Minibinder design against an ABC-type transport auxiliary lipoprotein domain

The target is an ABC-type transport auxiliary lipoprotein component domain-containing protein from unclassified Candidatus Omnitrophota.

Target sequence: MKKNLFFITLSLIVLSGCGYTTRSAVSSSGSSIYVENFVNKIDIAKETSDEAVYYAYRPGMESDITRQIINRFIYDGNYLVTDAKNAHFLLKGQLVEFKREPLRYDANDNVIEYRLSLVTNIELDDNRQGSVVWQESNFAGESTYRTTDQYAKPENTAIKEAVDDLARRIVERTVENW

Starting binder: MEYSKEEIREEFYKFLYEKQKKAVPDLSYEELLKRISGLNEDAFEFVFEQFLKSHPEFLESYQNQ

Backbone model:
Amino acid sequence: MKKNLFFITLSLIVLSGCGYTTRSAVSSSGSSIYVENFVNKIDIAKETSDEAVYYAYRPGMESDITRQIINRFIYDGNYLVTDAKNAHFLLKGQLVEFKREPLRYDANDNVIEYRLSLVTNIELDDNRQGSVVWQESNFAGESTYRTTDQYAKPENTAIKEAVDDLARRIVERTVENW
Amino acid sequence: MEYSKEEIREEFYKFLYEKQKKAVPDLSYEELLKRISGLNEDAFEFVFEQFLKSHPEFLESYQNQ
């Protein structure tokens, strides 16, 4: 009689223990991230081609990218945004190209629509193991804008949209899969 | 309803706590406040600006002071 009661009690404890291992199963809920300031790698001296690529880099664009990414991580809520020392993951990036490409022309060969592209190289590191989780080369955010008519918008507005698109895509890449 | 700048900042810290606690459920409010000093200052102020934009009642009060 006492043996059977002991085994029943022990079985209940073991079952509860097995059911309570959700902490290890929900590892992403304990994950933290540090977003390093993006580094400008755009070489202004090479911006001389007439063919299509317009160099429009402005000082502080890499900081704009960094703060948009941080803002989106906070609103997304999948990672604790914290300092480099305490972060499980480090997100690093380089701004390597900013392009303005003609999309459409009028009858007089004037450009009436552009595509803006912000091109980065990004990397996620595991700070606890000292290893690279993933890298992406030529990871871009984009926007388009018209130059004329009632749908025209300022280039500065379109730049802000491209930064926001890039930040959204980077956060999605970081939280969706590895 | 009118809000002081200090009250709006307190609501911002509560907002940060609710967002960050989703990622780390055992995060305490005191630990969050301690870790705020580790945030990029430019990014921190940008996040506050986005918070104001998403809360028109705070934005109106903040701008009128």
């Amino acid at each position: 009689m006492k043996k059977n009661l002991f085994f029943i009690t022990l079985s209940l404890i073991v079952l509860s223990g097995c059911g309570y291992t959700t902490r290890s199963a929900v590892s992403s809920s304990g994950s933290s991230i540090y977003v390093e300031n993006f580094v400008n790698k755009i070489d202004i001296a090479k911006e001389t081609s007439d063919e299509a690529v317009y160099y429009a880099y402005r000082p502080g664009m890499e900081s704009d990218i960094t703060r948009q990414i941080i803002n989106r991580f906070i609103y997304d809520g999948n990672y604790l945004v914290t300092d480099a020392k305490n972060a499980h993951f480090l997100l690093k990036g380089q701004l390597v190209e900013f392009k303005r490409e003609p999309l459409r022309y009028d009858a007089n060969d004037n450009v009436i629509e552009y595509r803006l592209s912000l091109v980065t190289n990004i990397e996620l590191d595991d700070n606890r193991q000292g290893s690279v989780v993933w890298q992406e080369s030529n990871f871009a955010g984009e926007s388009t804008y018209r130059t004329t008519d009632q749908y025209a918008k300022p280039e500065n507005t379109a730049i802000k949209e491209a930064v926001d698109d890039l930040a959204r895509r980077i956060v999605e890449r970081t939280v969706e899969n590895w | 309803m009118e809000y002081s700048k200090e009250e709006i900042r307190e609501e911002f810290y509560k907002f940060l706590y609710e967002k960050q606690k989703k990622a780390v459920p055992d995060l305490s409010y005191e630990e969050l406040l301690k870790r705020i000093s580790g945030l990029n200052e430019d990014a921190f102020e940008f996040v506050f600006e986005q918070f104001l934009k998403s809360h028109p009642e705070f934005l109106e009060s903040y701008q009128n002071q």

All structures and binding outcomes here are computed predictions, untested by experiment.

The first step is A23→Q + V24→Q + R35→H. Binder A23, V24 and R35 surround target L80; A23 also hydrogen-bonds to target G30 through its backbone, and R35 to T82. With these changes, the binder is predicted to grip far worse, so the start remains the working design. No reliable pose emerges, though polar replacements plausibly suit the exposed leucine poorly.

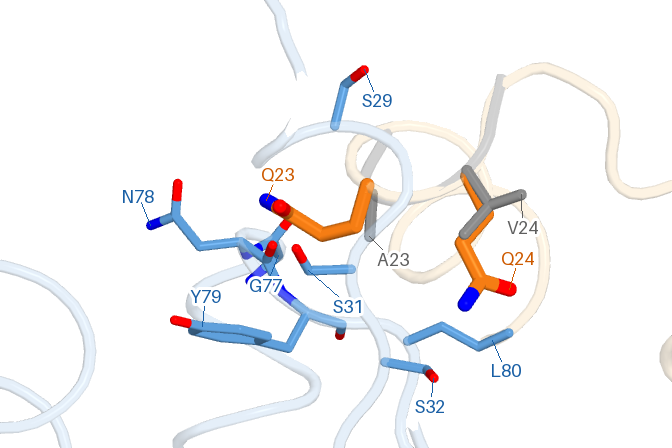
A23→Q and V24→Q overlaid on the earlier pose near target G77 to L80, with old side chains gray, new ones orange and target residues blue. Each close-up shows one of several predicted models, with close polar atoms joined by dashes; the discussion ignores those that don't recur across predictions.

Next is V24→P + R35→S + V47→L. Binder V24, in a loop, touches target G30 and L80, R35 meets L80 and T82, and V47, in helix 3, rests on N71 and I74. Predicted affinity falls sharply relative to the working design. Binder S35 hydrogen-bonds to target V81 and T82, but leaves L80, and P24 loses G30. Contacts with target R67, N71 and I74 also thin, suggesting poorer seating overall.

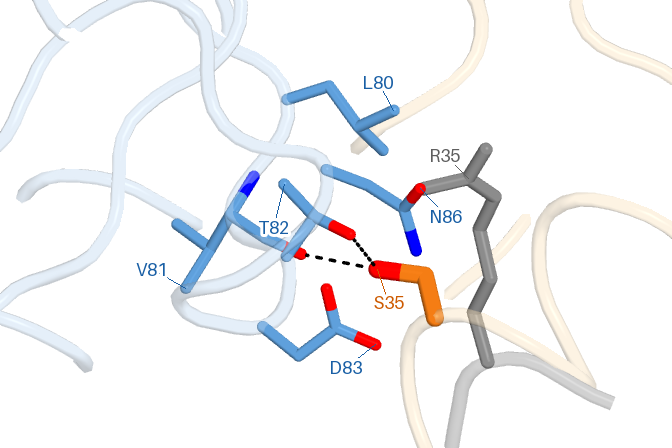
R35→S near target L80, V81 and T82.

E2→N + I36→L + L39→I changes two residues without steady target contact and binder L39, a loop residue lying on target V81. Judged against the working design, the modelled hold is firmer, and all three changes are kept. Binder I39 covers target T82 as well as V81, L36 grazes V81, and N2 stays clear. A closer hydrophobic fit may be responsible, though no change is tested alone.

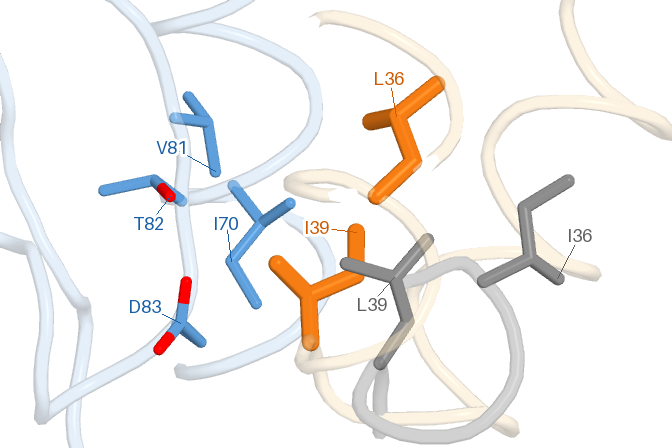
L39→I and I36→L near target V81 and T82.

In Q20→V + R35→K + L36→Q, binder Q20 starts against target L80, hydrogen-bonded to the V81 backbone, while R35 touches T82 and N86 and L36 brushes V81. Swap these in and the predicted binding ends up much weaker. Binder V20 keeps target L80 but has no side-chain hydrogen bond to offer, and K35 misses N86. Losing the glutamine's backbone anchor is one likely cost.

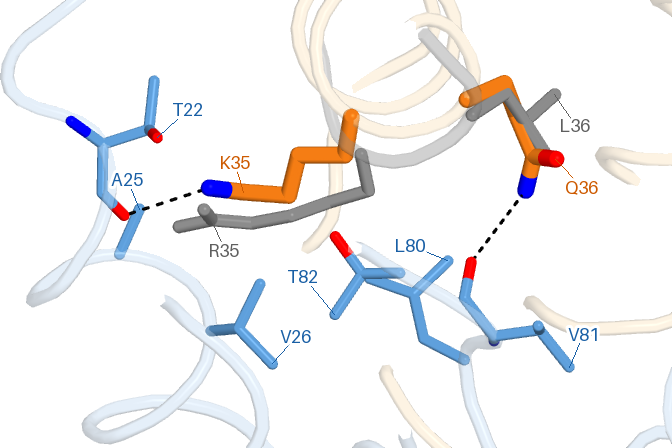
R35→K and L36→Q near target L80, V81 and T82, with the old binder overlaid on the new pose.

The next step is A23→L + D42→Q + V47→T. Binder A23 now hydrogen-bonds to the target G77 backbone beside Y79 and L80, D42 forms a salt bridge with R67, and V47 touches N71 and I74. With this set, the computed grip is far worse. Binder T47 gains a hydrogen bond to target N71, but neutral Q42 hardly reaches R67, and L23 loses G77 and L80. Both lost charge pairing and crowding could contribute.

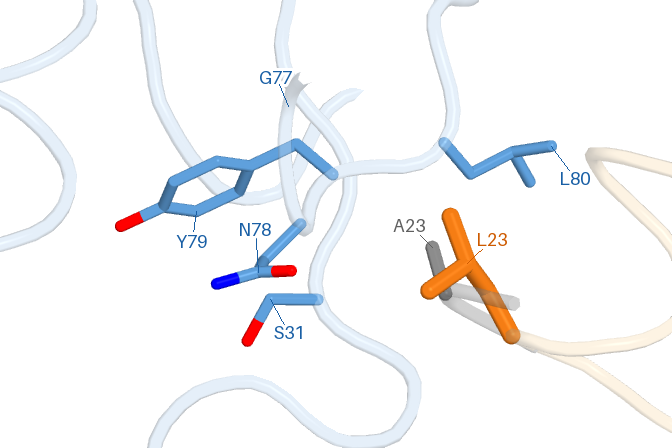
A23→L near target G77, N78, Y79 and L80.

E18→Q removes a charge from a helix 1 residue with no lasting target contact. Predicted affinity roughly matches the working design, which keeps E18. Binder Q18 also stays off the target, probably explaining the indifference, although L16 regains an earlier contact with target I74.

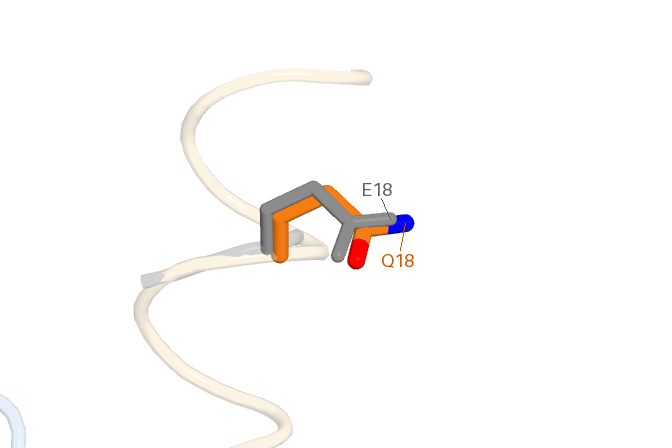
E18→Q, with no target residue close enough to draw.

N40→V + F51→M replaces binder N40, a loop residue hydrogen-bonded to target N37, and F51, which skims target Y75. Against the working design, the modelled hold is far looser. There is no dependable pose to inspect, but valine's side chain cannot replace the asparagine's hydrogen bond.

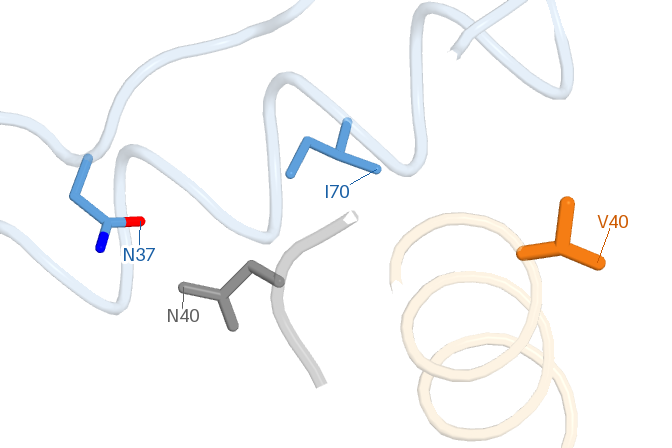
N40→V overlaid on the earlier pose near target N37 and I70.

N40→T + V47→Y alters the same partner of target N37, plus the binder valine on target N71 and I74. Swap in this pair and the binder is predicted to be much weaker. Its placement is again uncertain. Threonine may be a poor geometric match for N37, or tyrosine too large to sit between the helices.

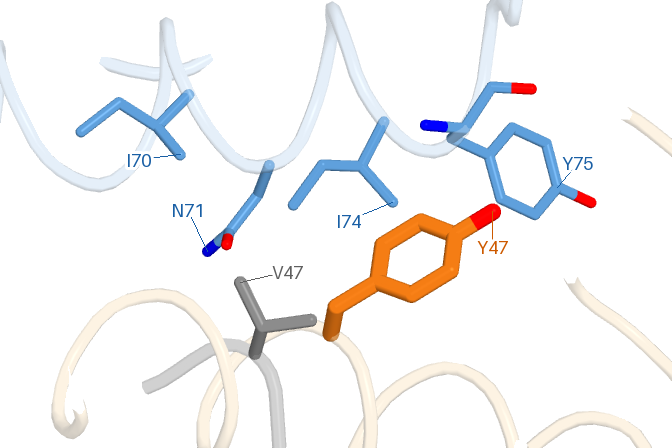
V47→Y near target I70, N71, I74 and Y75.

A23→T alone changes the helix 1 alanine that meets target G77, Y79 and L80. With it, the binder is expected to grip worse. Binder T23 hydrogen-bonds to the target G77 backbone but trades L80 for N78, while K19 loses I74. As with leucine, extra bulk seems to disturb the close approach to this loop.

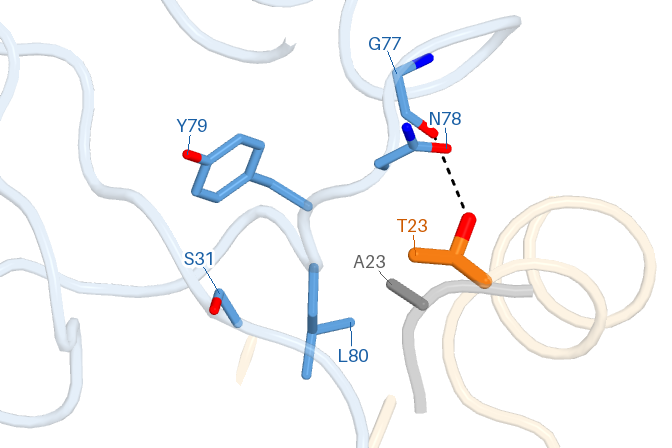
A23→T near target G77, N78, Y79 and L80.

Q50→N + S54→E sits in helix 3, where binder Q50 leans on target N71 and S54 only brushes Y75. Predicted affinity increases, and both changes join the working design. Binder N50 hydrogen-bonds to target N71, while E54 both lies against Y75 and hydrogen-bonds to it. The shorter amide and longer acid appear better matched to their partners, though their shares cannot be separated.

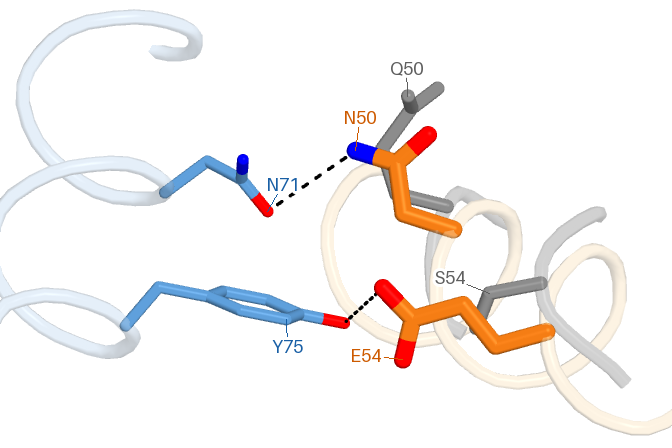
Q50→N and S54→E near target N71 and Y75.

In F15→I + A23→Q + R35→S, binder F15 starts on target Y75, A23 on N78, Y79 and L80, and R35 on L80, T82 and N86. Compared with the working design, the computed hold is much looser. Binder I15 loses target Y75, Q23 merely grazes the loop, and S35 gives up N86. Binder Q20 and V24 also leave target L80, so helix 1 probably sits less snugly.

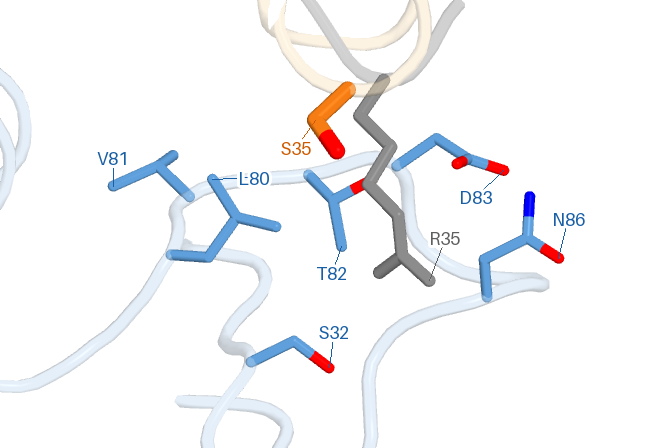
R35→S near target L80, T82 and N86.

Q20→W + F46→I replaces the binder glutamine at target L80 and V81, and the helix 3 phenylalanine spanning target R67, Q68 and N71. Swap these in and predicted binding becomes far weaker. No trustworthy pose results. Tryptophan may crowd the loop, and isoleucine offers less surface than a ring.

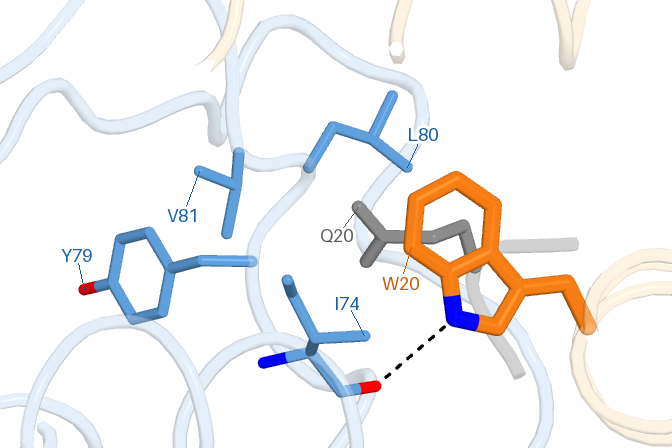
Q20→W near target I74, Y79, L80 and V81.

A43→L + N50→H enlarges binder A43, which rests on target R67 and I70, and N50, which hydrogen-bonds to N71. With both, the modelled grip is far worse. Binder L43 keeps the same neighbours, H50 touches target N71 and Y75 without the hydrogen bond, and N40 loses target N37. The added bulk may push helix 3 out of position.

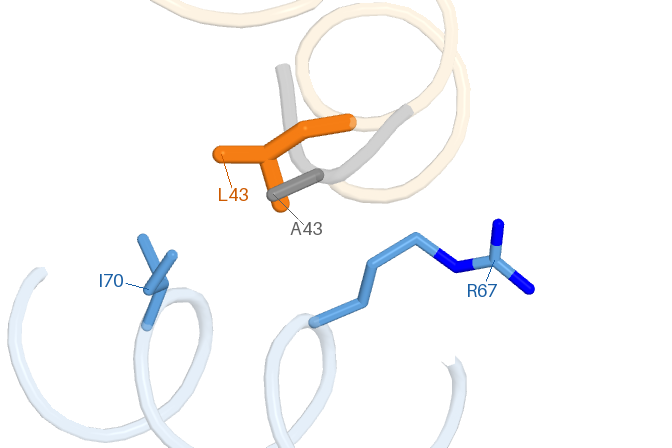
A43→L near target R67 and I70.

F46→Q alone removes the binder ring lying across target R67, Q68 and N71. Predicted affinity drops steeply. The pose shifts, binder Q46 reaches only target R67, and D42 loses its salt bridge. The broad ring apparently seats the helix against these long polar side chains, supporting the neighbouring charge pair.

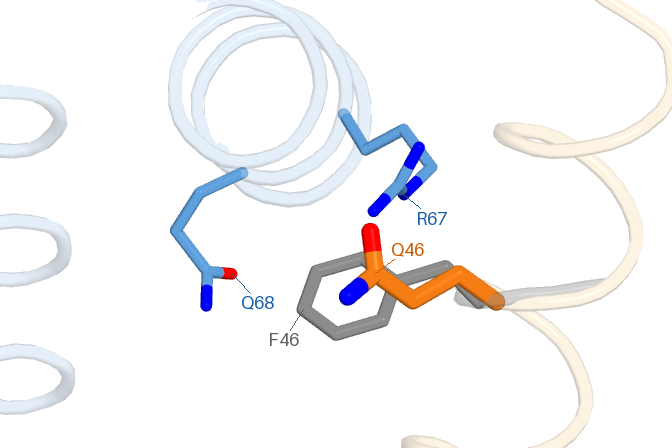
F46→Q near target R67 and Q68, with the old binder overlaid on the new pose.

F46→Q + V47→E changes that ring again, along with the binder valine on target N71 and I74. Judged against the working design, the predicted hold is far looser, and no credible pose is found. Losing the ring is already costly alone; a charge beside hydrophobic I74 may add to the damage.

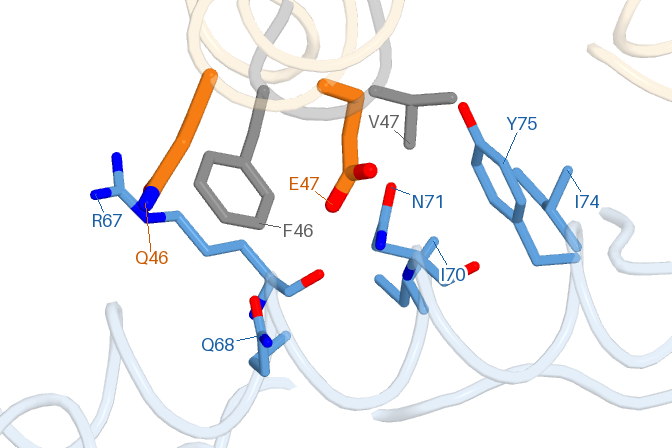
V47→E and F46→Q overlaid on the earlier pose near target R67, N71 and I74.

L32→I changes a helix 2 residue that has no stable contact with the target. Swap it in and the binder is predicted to be stronger, so it is kept. Binder I32 only grazes target L80, and L27 leaves it, but Q20 gains packing on target I74 and hydrogen bonds to the I74 and Y79 backbones. The benefit is probably indirect, through repacking that positions Q20 better.

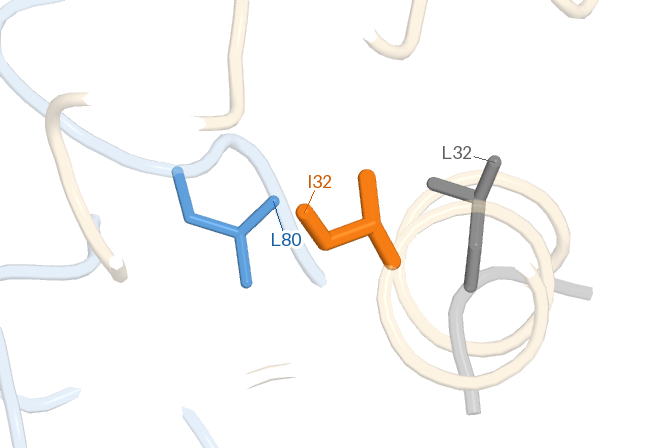
L32→I near target L80.

The best design carries E2→N + L32→I + I36→L + L39→I + Q50→N + S54→E. It has a confidently modelled interface and is predicted to bind far better than the start.

Final binder: MNYSKEEIREEFYKFLYEKQKKAVPDLSYEEILKRLSGINEDAFEFVFENFLKEHPEFLESYQNQ

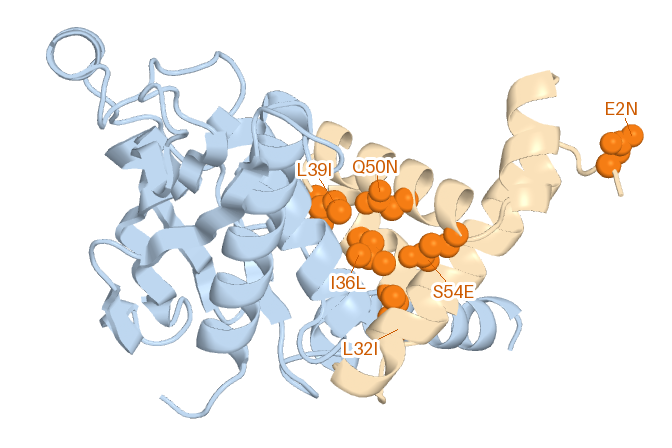
The whole final complex, with the target pale blue, the binder pale orange and side chains that differ from the start as orange spheres.

The predictions favor a binder that covers both the target's R67 to Y75 helix and the loop after it. Along the helix, they favor an aromatic ring at binder 46, an acid at 42 for target R67, and compact hydrophobic residues at 43 and 47. Binder N50 and E54 supply hydrogen bonds to target N71 and Y75, with F15 also against Y75 and N40 paired with target N37. At the loop, they favor glutamine at binder 20 to engage the target backbone, alanine at 23, and V24, I32, L36, I39 and the long side chain of R35 around target L80 to T82.

The clearest things to avoid are enlarging binder 23 and trading the ring at 46 for glutamine, since each is tested alone. Combinations that add bulk at binder 43 or 47, or remove the polar pairings at 20, 40 or 42, also fare badly in the predictions, though the individual causes are less certain.